# Nanobody variants against a Deinococcus PqqD family protein

The target is a PqqD family protein from Deinococcus.

Target sequence: MTLKDSWEAHPDVLVTDLGDELVLLDPRRGEMYSVTGAGSAAWRALPGDLAHLTGAVTAAYDVDAARAGEDLRTLLAELEARGLVWNCQTG

Starting nanobody, numbered sequentially along the chain: QVQLVESGGGLVQAGGSLRLSCAASGITVSDYTMAWYRQDPGKQRALVARITIGGSTNYDDSVKGRFTISRDNAKNTVHLQMNSLKPEDTAVYYCNAADEKLGLSYWGQGTQVTVSS

Here is the predicted structure of the unmutated complex.
Amino acid sequence: MTLKDSWEAHPDVLVTDLGDELVLLDPRRGEMYSVTGAGSAAWRALPGDLAHLTGAVTAAYDVDAARAGEDLRTLLAELEARGLVWNCQTG
Amino acid sequence: QVQLVESGGGLVQAGGSLRLSCAASGITVSDYTMAWYRQDPGKQRALVARITIGGSTNYDDSVKGRFTISRDNAKNTVHLQMNSLKPEDTAVYYCNAADEKLGLSYWGQGTQVTVSS
């Protein structure tokens, strides 16, 4: 069985879509965050692996794919640390 | 864990002054674009003042010349000096720390400012 890397939003996170900004509320901790720009494009493309999410960013923004992937990896790590997304492996 | 805690709000008469403070933990305020937003009932939060990593500031036109945003790196705090206050300045004020590269920002809990005529 081959496991595939995939990112997905935590199901308890509440999202308010303001167009240019996504407001993320974590009711478990009462914490609020915003994602904008490339971060919002990536969030909207969840679930997916890094390549899928990077593709969503480059389709929406005129940015270098290698740079977008690196920035997105950093963003995903930060969101995961806050419990807003999970890195899942699926077969 | 990032926390932003606002203080310094309260009730003040028109023409008075208040100094809002935003104490940060889990981040270093000099590494972020820091801002103050306000929220009126039933409306989205609106930018009041912003200070970039490089120290450049931006203000909403309605507060220019009356409000000053500043950063105290030694205390890891951001301030909003609010002078010549008007009843129209009444709102909940929120501190925001933005990582503009990642497009991720953090919000404080807010502090109420009430200006009586």

All structures and changes in binding described here are computed, and none has been measured.

## Variant 1: G103E and L104K

The starting nanobody is our first reference, and both replacements fall in its CDR3 loop. G103 forms a backbone hydrogen bond with the target's T36, while L104 rests against the target's L75 and L79.

In this model, G103E with L104K appears to leave the binder much worse at binding the target. The variant cannot be placed reliably, so there are no new contacts to inspect. Burying a charged lysine among leucines is probably costly, and glutamate lacks glycine's backbone freedom, but either replacement could be responsible. The reference stays.

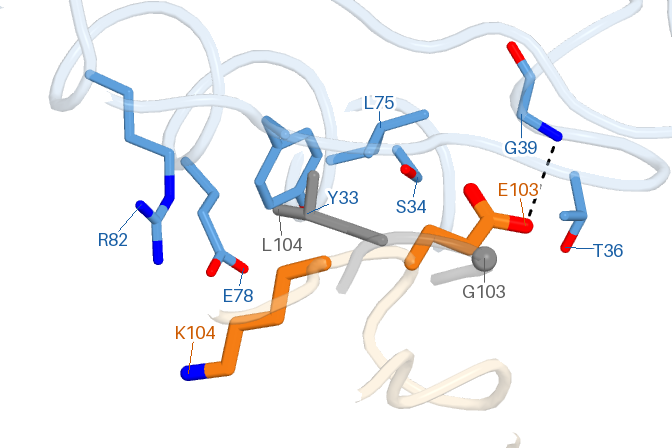
Close-up of L104K and G103E near target residues Y33, T36 and L75, with old side chains in gray, new ones in orange and the target's residues in blue. Dashes in these pictures mark polar contacts in a single prediction; only those that persist from model to model count as bonds in the text.

## Variant 2: K101Y

The binder's K101, also in CDR3, forms a salt bridge with the target's D71 while lying close to the positively charged R67.

If we introduce K101Y, what we see is far looser predicted binding, with no dependable arrangement of the complex. Tyrosine would remove any repulsion from R67, but it also gives up the salt bridge. The attraction to D71 seems to matter more, and we keep lysine.

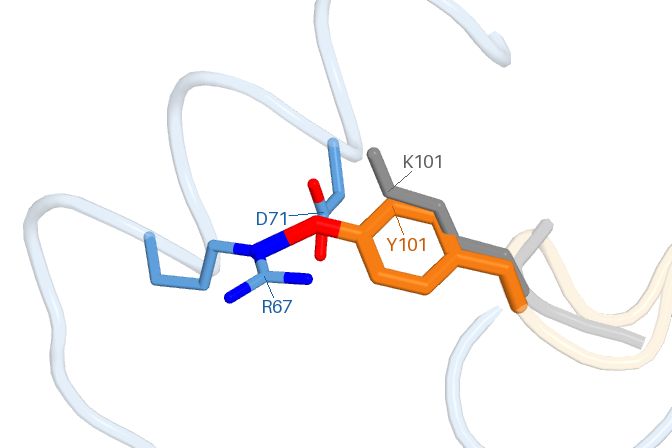
Close-up of K101Y with the target's R67 and D71.

## Variant 3: K101T and L104F

Here threonine replaces the lysine paired with the target's D71, and phenylalanine replaces the leucine lying against the target's L75 and L79.

The model suggests that this pair leaves affinity much lower than before, and it settles on no clear binding position. Threonine is short and uncharged, so it cannot replace the salt bridge. That could explain the loss, though this variant alone cannot separate the two replacements. Neither is kept.

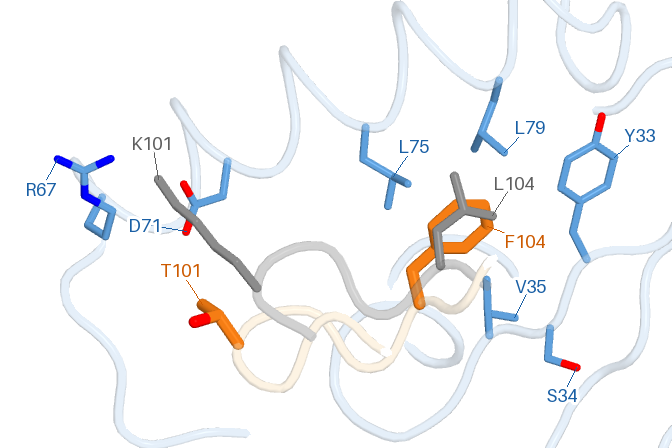
Close-up of L104F and K101T with target residues including R67, D71, L75 and L79.

## Variant 4: K101R and L104F

Phenylalanine again replaces the leucine beside the target's L75 and L79, while the lysine that pairs with D71 now becomes arginine.

The predicted outcome is a gain of affinity. R101 keeps the salt bridge and also lies snugly against D71, which the binder's L102 now touches too. F104 retains L75 and L79 and extends to the target's Y33 and E78, so the larger ring appears to fill this mostly nonpolar patch more completely.

Only position 101 differs from variant 3, so arginine is clearly favored over threonine there. How the gain over the starting design divides between R101 and F104 is unresolved. Both carry forward in the new reference.

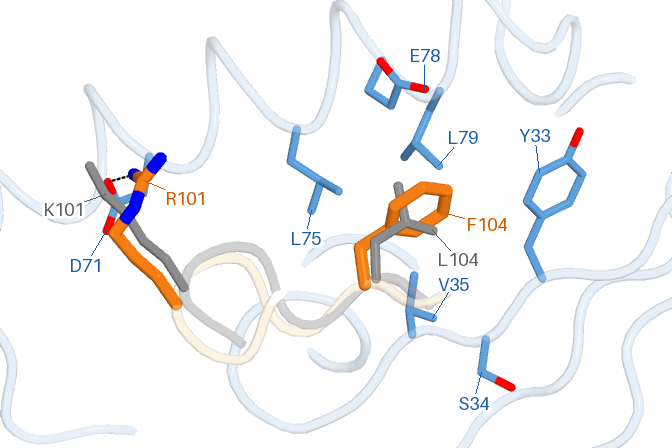
Close-up of L104F and K101R with target residues including Y33, D71, L75, E78 and L79.

## Variant 5: L102F and F104L

This variant swaps two CDR3 side chains. In the reference, L102 sits against the target's D71 and T74, and F104 covers Y33, L75, E78 and L79.

When we examine predicted binding, the result is a large loss relative to the reference, without a trustworthy bound structure. The loop has the same composition, so placement evidently matters. The ring may be missed at 104, unwelcome beside polar residues at 102, or both. The swap is discarded.

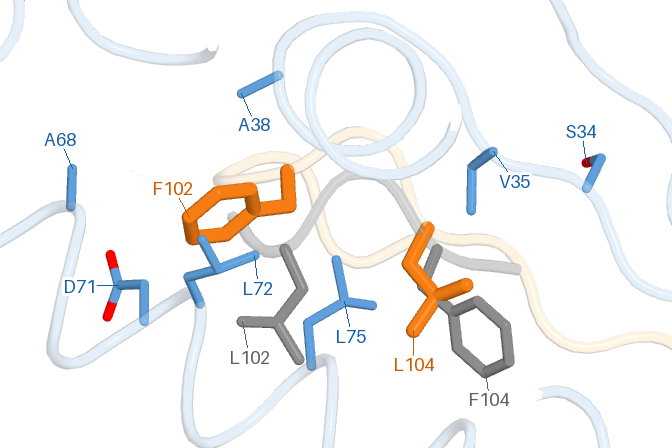
Close-up of L102F and F104L with target residues including V35, D71, L72 and L75.

## Variant 6: R101K and S105R

The binder's R101 lies against the target's D71 and forms a salt bridge with it. S105, further along CDR3, shares a backbone hydrogen bond with the target's strand residue S34.

Should the binder carry R101K and S105R, its affinity is expected to fall sharply. No convincing complex emerges. Lysine preserves the charge at 101 but lacks arginine's broad, flat end, and a long side chain at 105 might disturb the backbone pairing. We cannot apportion the loss, and the reference stands.

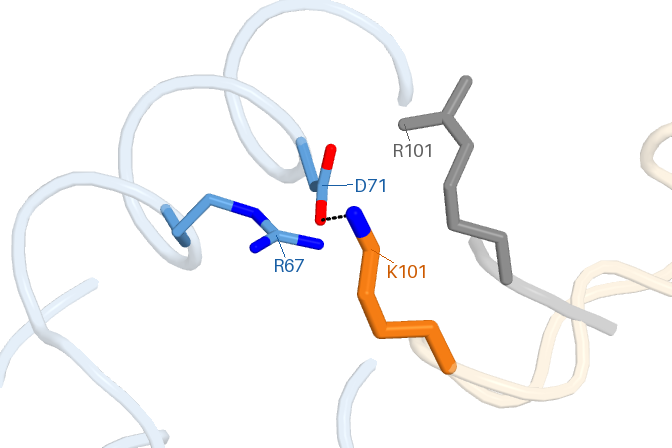
Close-up of R101K with the target's R67 and D71.

## Variant 7: L102R and Y106L

The binder's L102 touches the target's D71 and T74. Its Y106, late in CDR3, leans on the target's Y33 and hydrogen-bonds to E78.

In this model, the two replacements appear to leave the binder better at binding the target. R102 keeps leucine's contacts and adds a salt bridge with D71 and a backbone hydrogen bond with the target's G39. L106 still touches Y33 but cannot make the bond to E78. The binder's framework residue V2 now meets the target's R82.

Arginine plausibly suits 102 because its carbon chain can pack as leucine does while its tip answers the charge of D71. The gain belongs to the pair, however, and both enter the new reference.

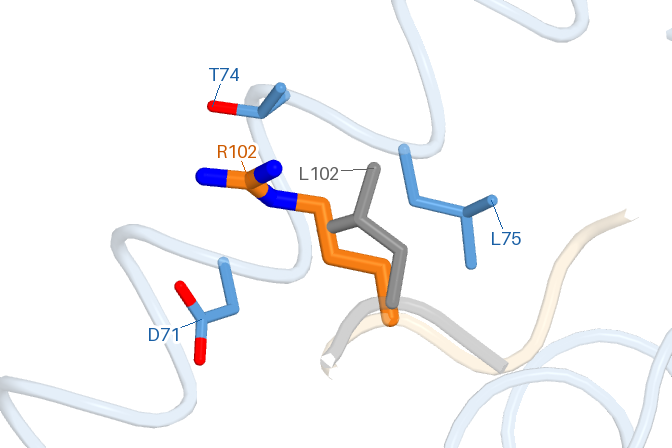
Close-up of L102R with the target's D71, T74 and L75.

## Variant 8: T33I and R102F

The binder's T33, in CDR1, has no consistent contact with the target. R102 touches the target's D71 and T74, with a salt bridge to D71 and a backbone hydrogen bond to G39.

If we introduce T33I and R102F, we see much looser modelled binding. I33 remains out of contact. F102 lies against D71, T74 and L75, but the salt bridge and the G39 bond are gone. The neighboring R101 also loses its hold on D71, although S105 gains a hydrogen bond to S34. Losing the charge pairing is the likeliest cause, with an indirect effect of T33I still possible. Neither is adopted.

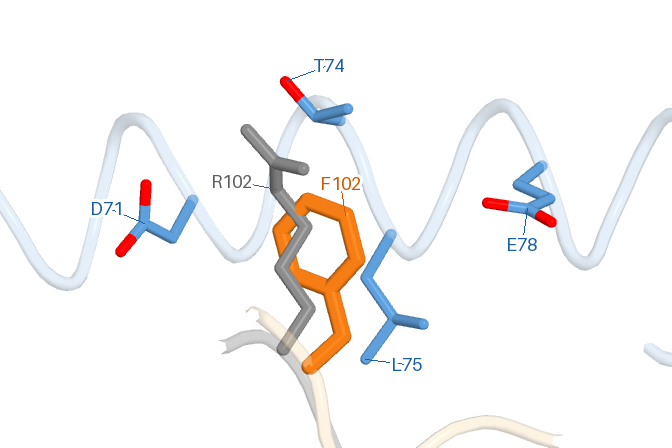
Close-up of R102F with the target's D71, T74, L75 and E78.

## Variant 9: L106M

In the reference, the binder's L106 rests on the ring of the target's Y33.

The model suggests that L106M leaves affinity higher than before. M106 touches the same tyrosine, and the binder's F104 now also reaches the target's L84. Methionine is unbranched and flexible, so it may fit against Y33 while letting F104 settle further into its patch. With only one replacement, we can credit the gain to methionine, and this variant becomes the reference.

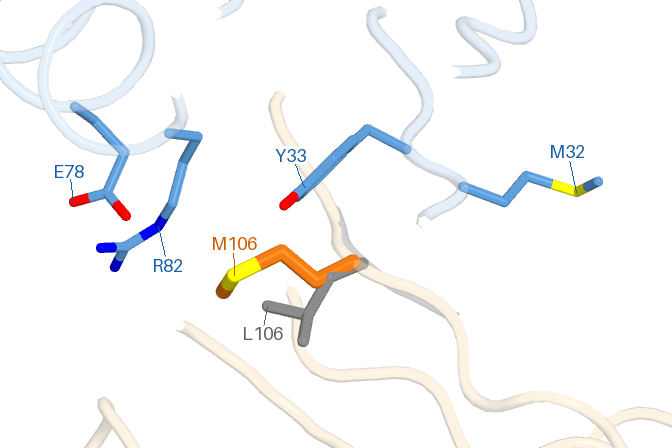
Close-up of L106M with the target's M32, Y33, E78 and R82.

## Variant 10: R101Y and F104N

The binder's R101 pairs with the target's D71, close to R67. F104 now contacts the target's Y33, L75, E78, L79 and L84.

The predicted outcome is a large loss of affinity, and the binder's position on the target is uncertain. Tyrosine removes a charge partner for D71, while asparagine offers a small polar group to a largely hydrophobic surface. Either could be damaging, and we retain the reference.

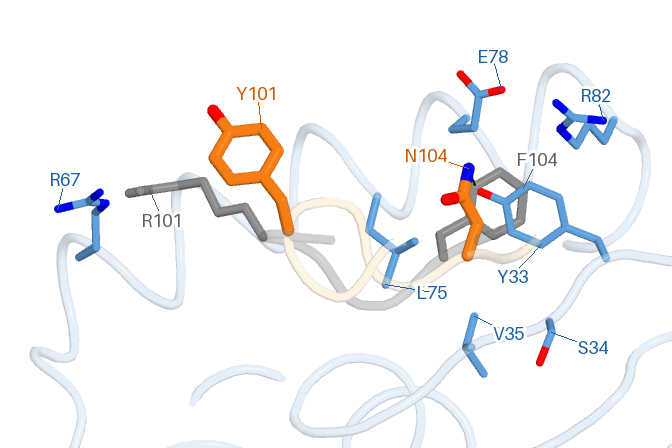
Close-up of F104N and R101Y with target residues including Y33, R67, L75 and E78.

## Variant 11: R101Y and S105V

Tyrosine again replaces the arginine paired with the target's D71. Valine replaces S105, whose backbone bonds to the target's S34.

Computed binding for this variant shows a large loss relative to the reference. Y101 makes no lasting contact with the target. V105 preserves the backbone bond and adds packing against S34. The missing salt bridge is the most visible explanation, though valine may contribute. Both are set aside.

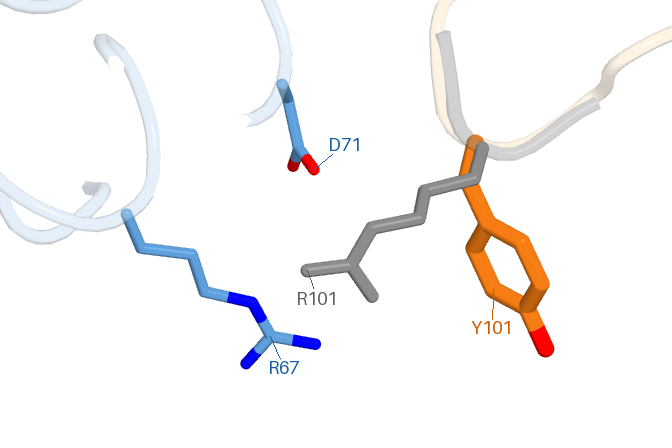
Close-up of R101Y with the target's R67 and D71.

## Variant 12: Y32W and R101Y

The binder's Y32, in CDR1, only grazes the target's E78 and R82. It becomes tryptophan, while R101, the partner of D71, again becomes tyrosine.

Should the binder carry both, its affinity is expected to fall, though less steeply than in variant 11. W32 stays at the fringe. This time Y101 lies against D71 and hydrogen-bonds to it and to R67, while F104 loses touch with L84. Neutral hydrogen bonds may replace only part of what the salt bridge provides. The reference is unchanged.

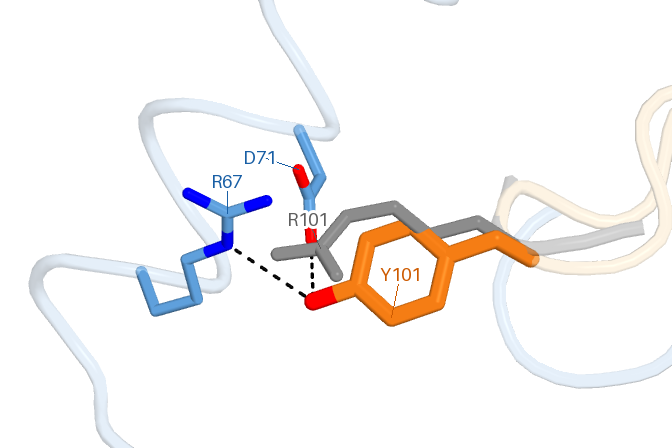
Close-up of R101Y beside target residues R67 and D71.

## Variant 13: S105D

The binder's S105 meets the target through its backbone hydrogen bond with S34.

In this model, S105D appears to leave the binder far worse at binding. The backbone bond survives, and elsewhere the binder's Q1 gains a hydrogen bond to the target's R29 while R102 touches L75. These contacts do not explain the loss. One possibility is that aspartate pays for shedding water without finding a positive partner, especially with the target's acidic E21 in the vicinity. Serine stays.

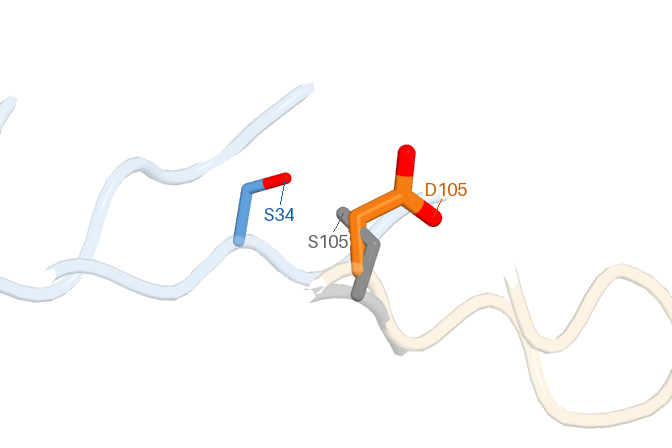
Close-up of S105D with the target's S34.

## Variant 14: Y32D and S105R

The binder's Y32 brushes the target's E78 and R82, and S105 pairs through its backbone with S34.

If we introduce Y32D and S105R, predicted binding becomes much looser. R105 keeps the backbone bond, lies along S34 and T36, and forms a salt bridge with the target's E21. Meanwhile D32 has no stable contact, and F104 slips away from L84. Arginine may shift the loop, or aspartate may be unfavorable near E78. A new salt bridge evidently does not guarantee a better predicted interface, and neither replacement is kept.

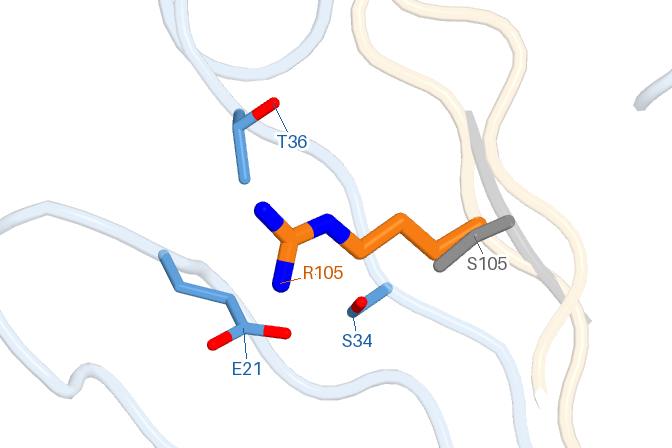
Close-up of S105R with the target's E21, S34 and T36.

## Variant 15: F104L

This replacement restores the starting leucine at 104, where phenylalanine contacts the target's Y33, L75, E78, L79 and L84.

The model suggests that F104L leaves affinity far lower than before. L104 reaches the same residues except L84. The binder's R102 gains a hydrogen bond to T74 and contact with L75, but loses its salt bridge with D71. This single replacement shows that phenylalanine matters in the current loop, probably by filling the patch and holding its neighbors in position. F104 remains.

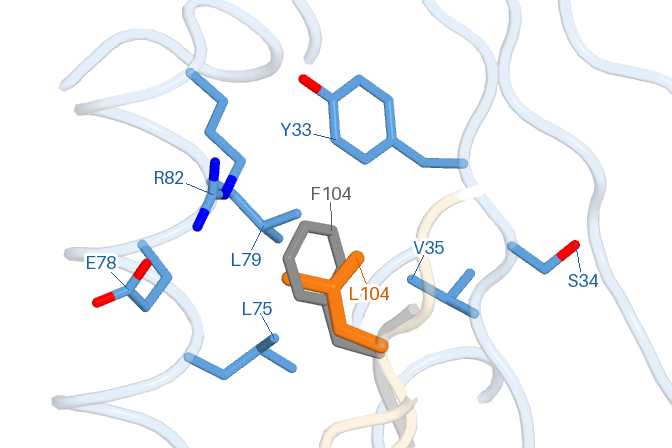
Close-up of F104L with target residues including Y33, L75, E78 and L79.

## Variant 16: M106Y

The binder's M106, which lies against the target's Y33, returns to the starting tyrosine.

The predicted outcome is a loss of affinity. Y106 touches Y33 and R82 and hydrogen-bonds to E78, yet R102 again gives up its salt bridge with D71, turning to hydrogen bonds with T74 and contact with L75. The rigid ring may win local contacts at the expense of the fit elsewhere in the loop. We keep methionine.

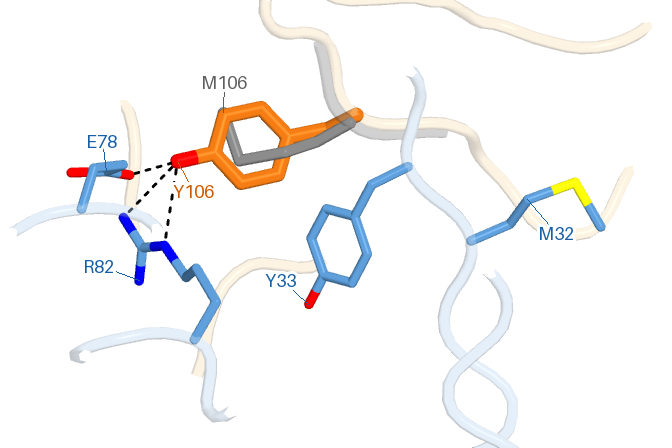
Close-up of M106Y with the target's M32, Y33, E78 and R82.

## Variant 17: I27V and G103L

The binder's I27, in CDR1, makes only glancing contact with the target's R82. G103 has its backbone hydrogen bond with the target's T36.

Here computed binding shows a large loss relative to the reference. V27 remains peripheral, and L103 keeps the backbone bond while touching the target's A38. R102 gains a backbone hydrogen bond to T36 and F104 reaches R82, but R102 loses T74 and all contact with D71. A side chain at 103 probably reshapes the loop, although I27V is not tested separately. Neither carries forward.

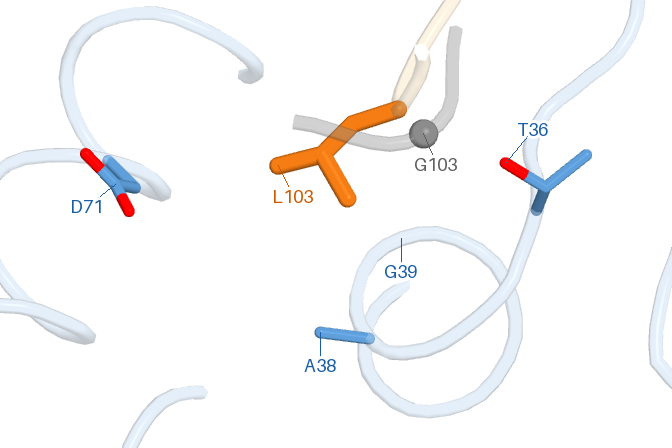
Close-up of G103L with the target's T36, A38, G39 and D71.

## The final design

The best design overall is variant 9, which differs from the start by K101R, L102R, L104F and Y106M. It is predicted to bind far better than the starting nanobody, and its interface is modelled with confidence.

Final sequence: QVQLVESGGGLVQAGGSLRLSCAASGITVSDYTMAWYRQDPGKQRALVARITIGGSTNYDDSVKGRFTISRDNAKNTVHLQMNSLKPEDTAVYYCNAADERRGFSMWGQGTQVTVSS

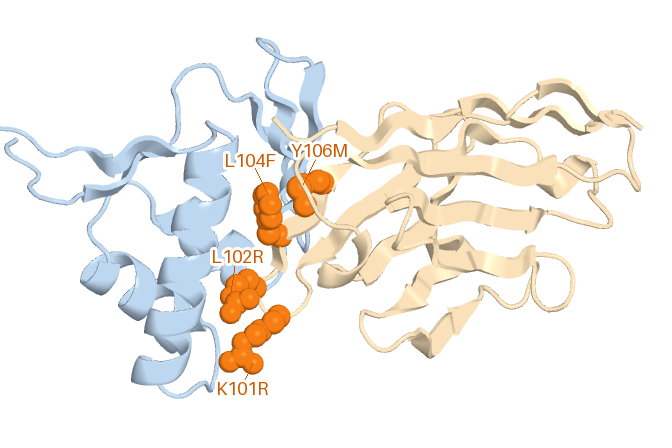
The whole final complex, with the target in pale blue, the binder in pale orange and the side chains that differ from the start as orange spheres.

## What this target wants from a binder

The predictions favor an interface carried by CDR3 and the framework residue just after it. At binder positions 101 and 102 they favor arginines, whose long, positive side chains pair with the target's D71, even with R67 nearby. At 104 they favor phenylalanine, large enough to span the target's Y33, L75, E78, L79 and L84. At 106, flexible methionine against Y33 is preferred to leucine or tyrosine.

Backbone hydrogen bonds align this segment, joining the binder's G103, S105 and W107 to the target's T36, S34 and M32, respectively. Small residues appear to suit 103 and 105, although only S105D was tested alone. W107, never varied, also lies against M32 and Y33 and hydrogen-bonds to S34. At the edge, the binder's Q1 bonds to the target's E31 and V2 touches R82.

The predictions argue against removing positive charge at 101 or 102, putting smaller or polar residues at 104, and adding bulk or charge at 103 or 105. CDR1 hardly reaches the target, and no variant that alters it is favored, though each also alters CDR3. Above all, the predictions favor preserving the D71 salt bridges and the fit of F104 over gaining a contact elsewhere.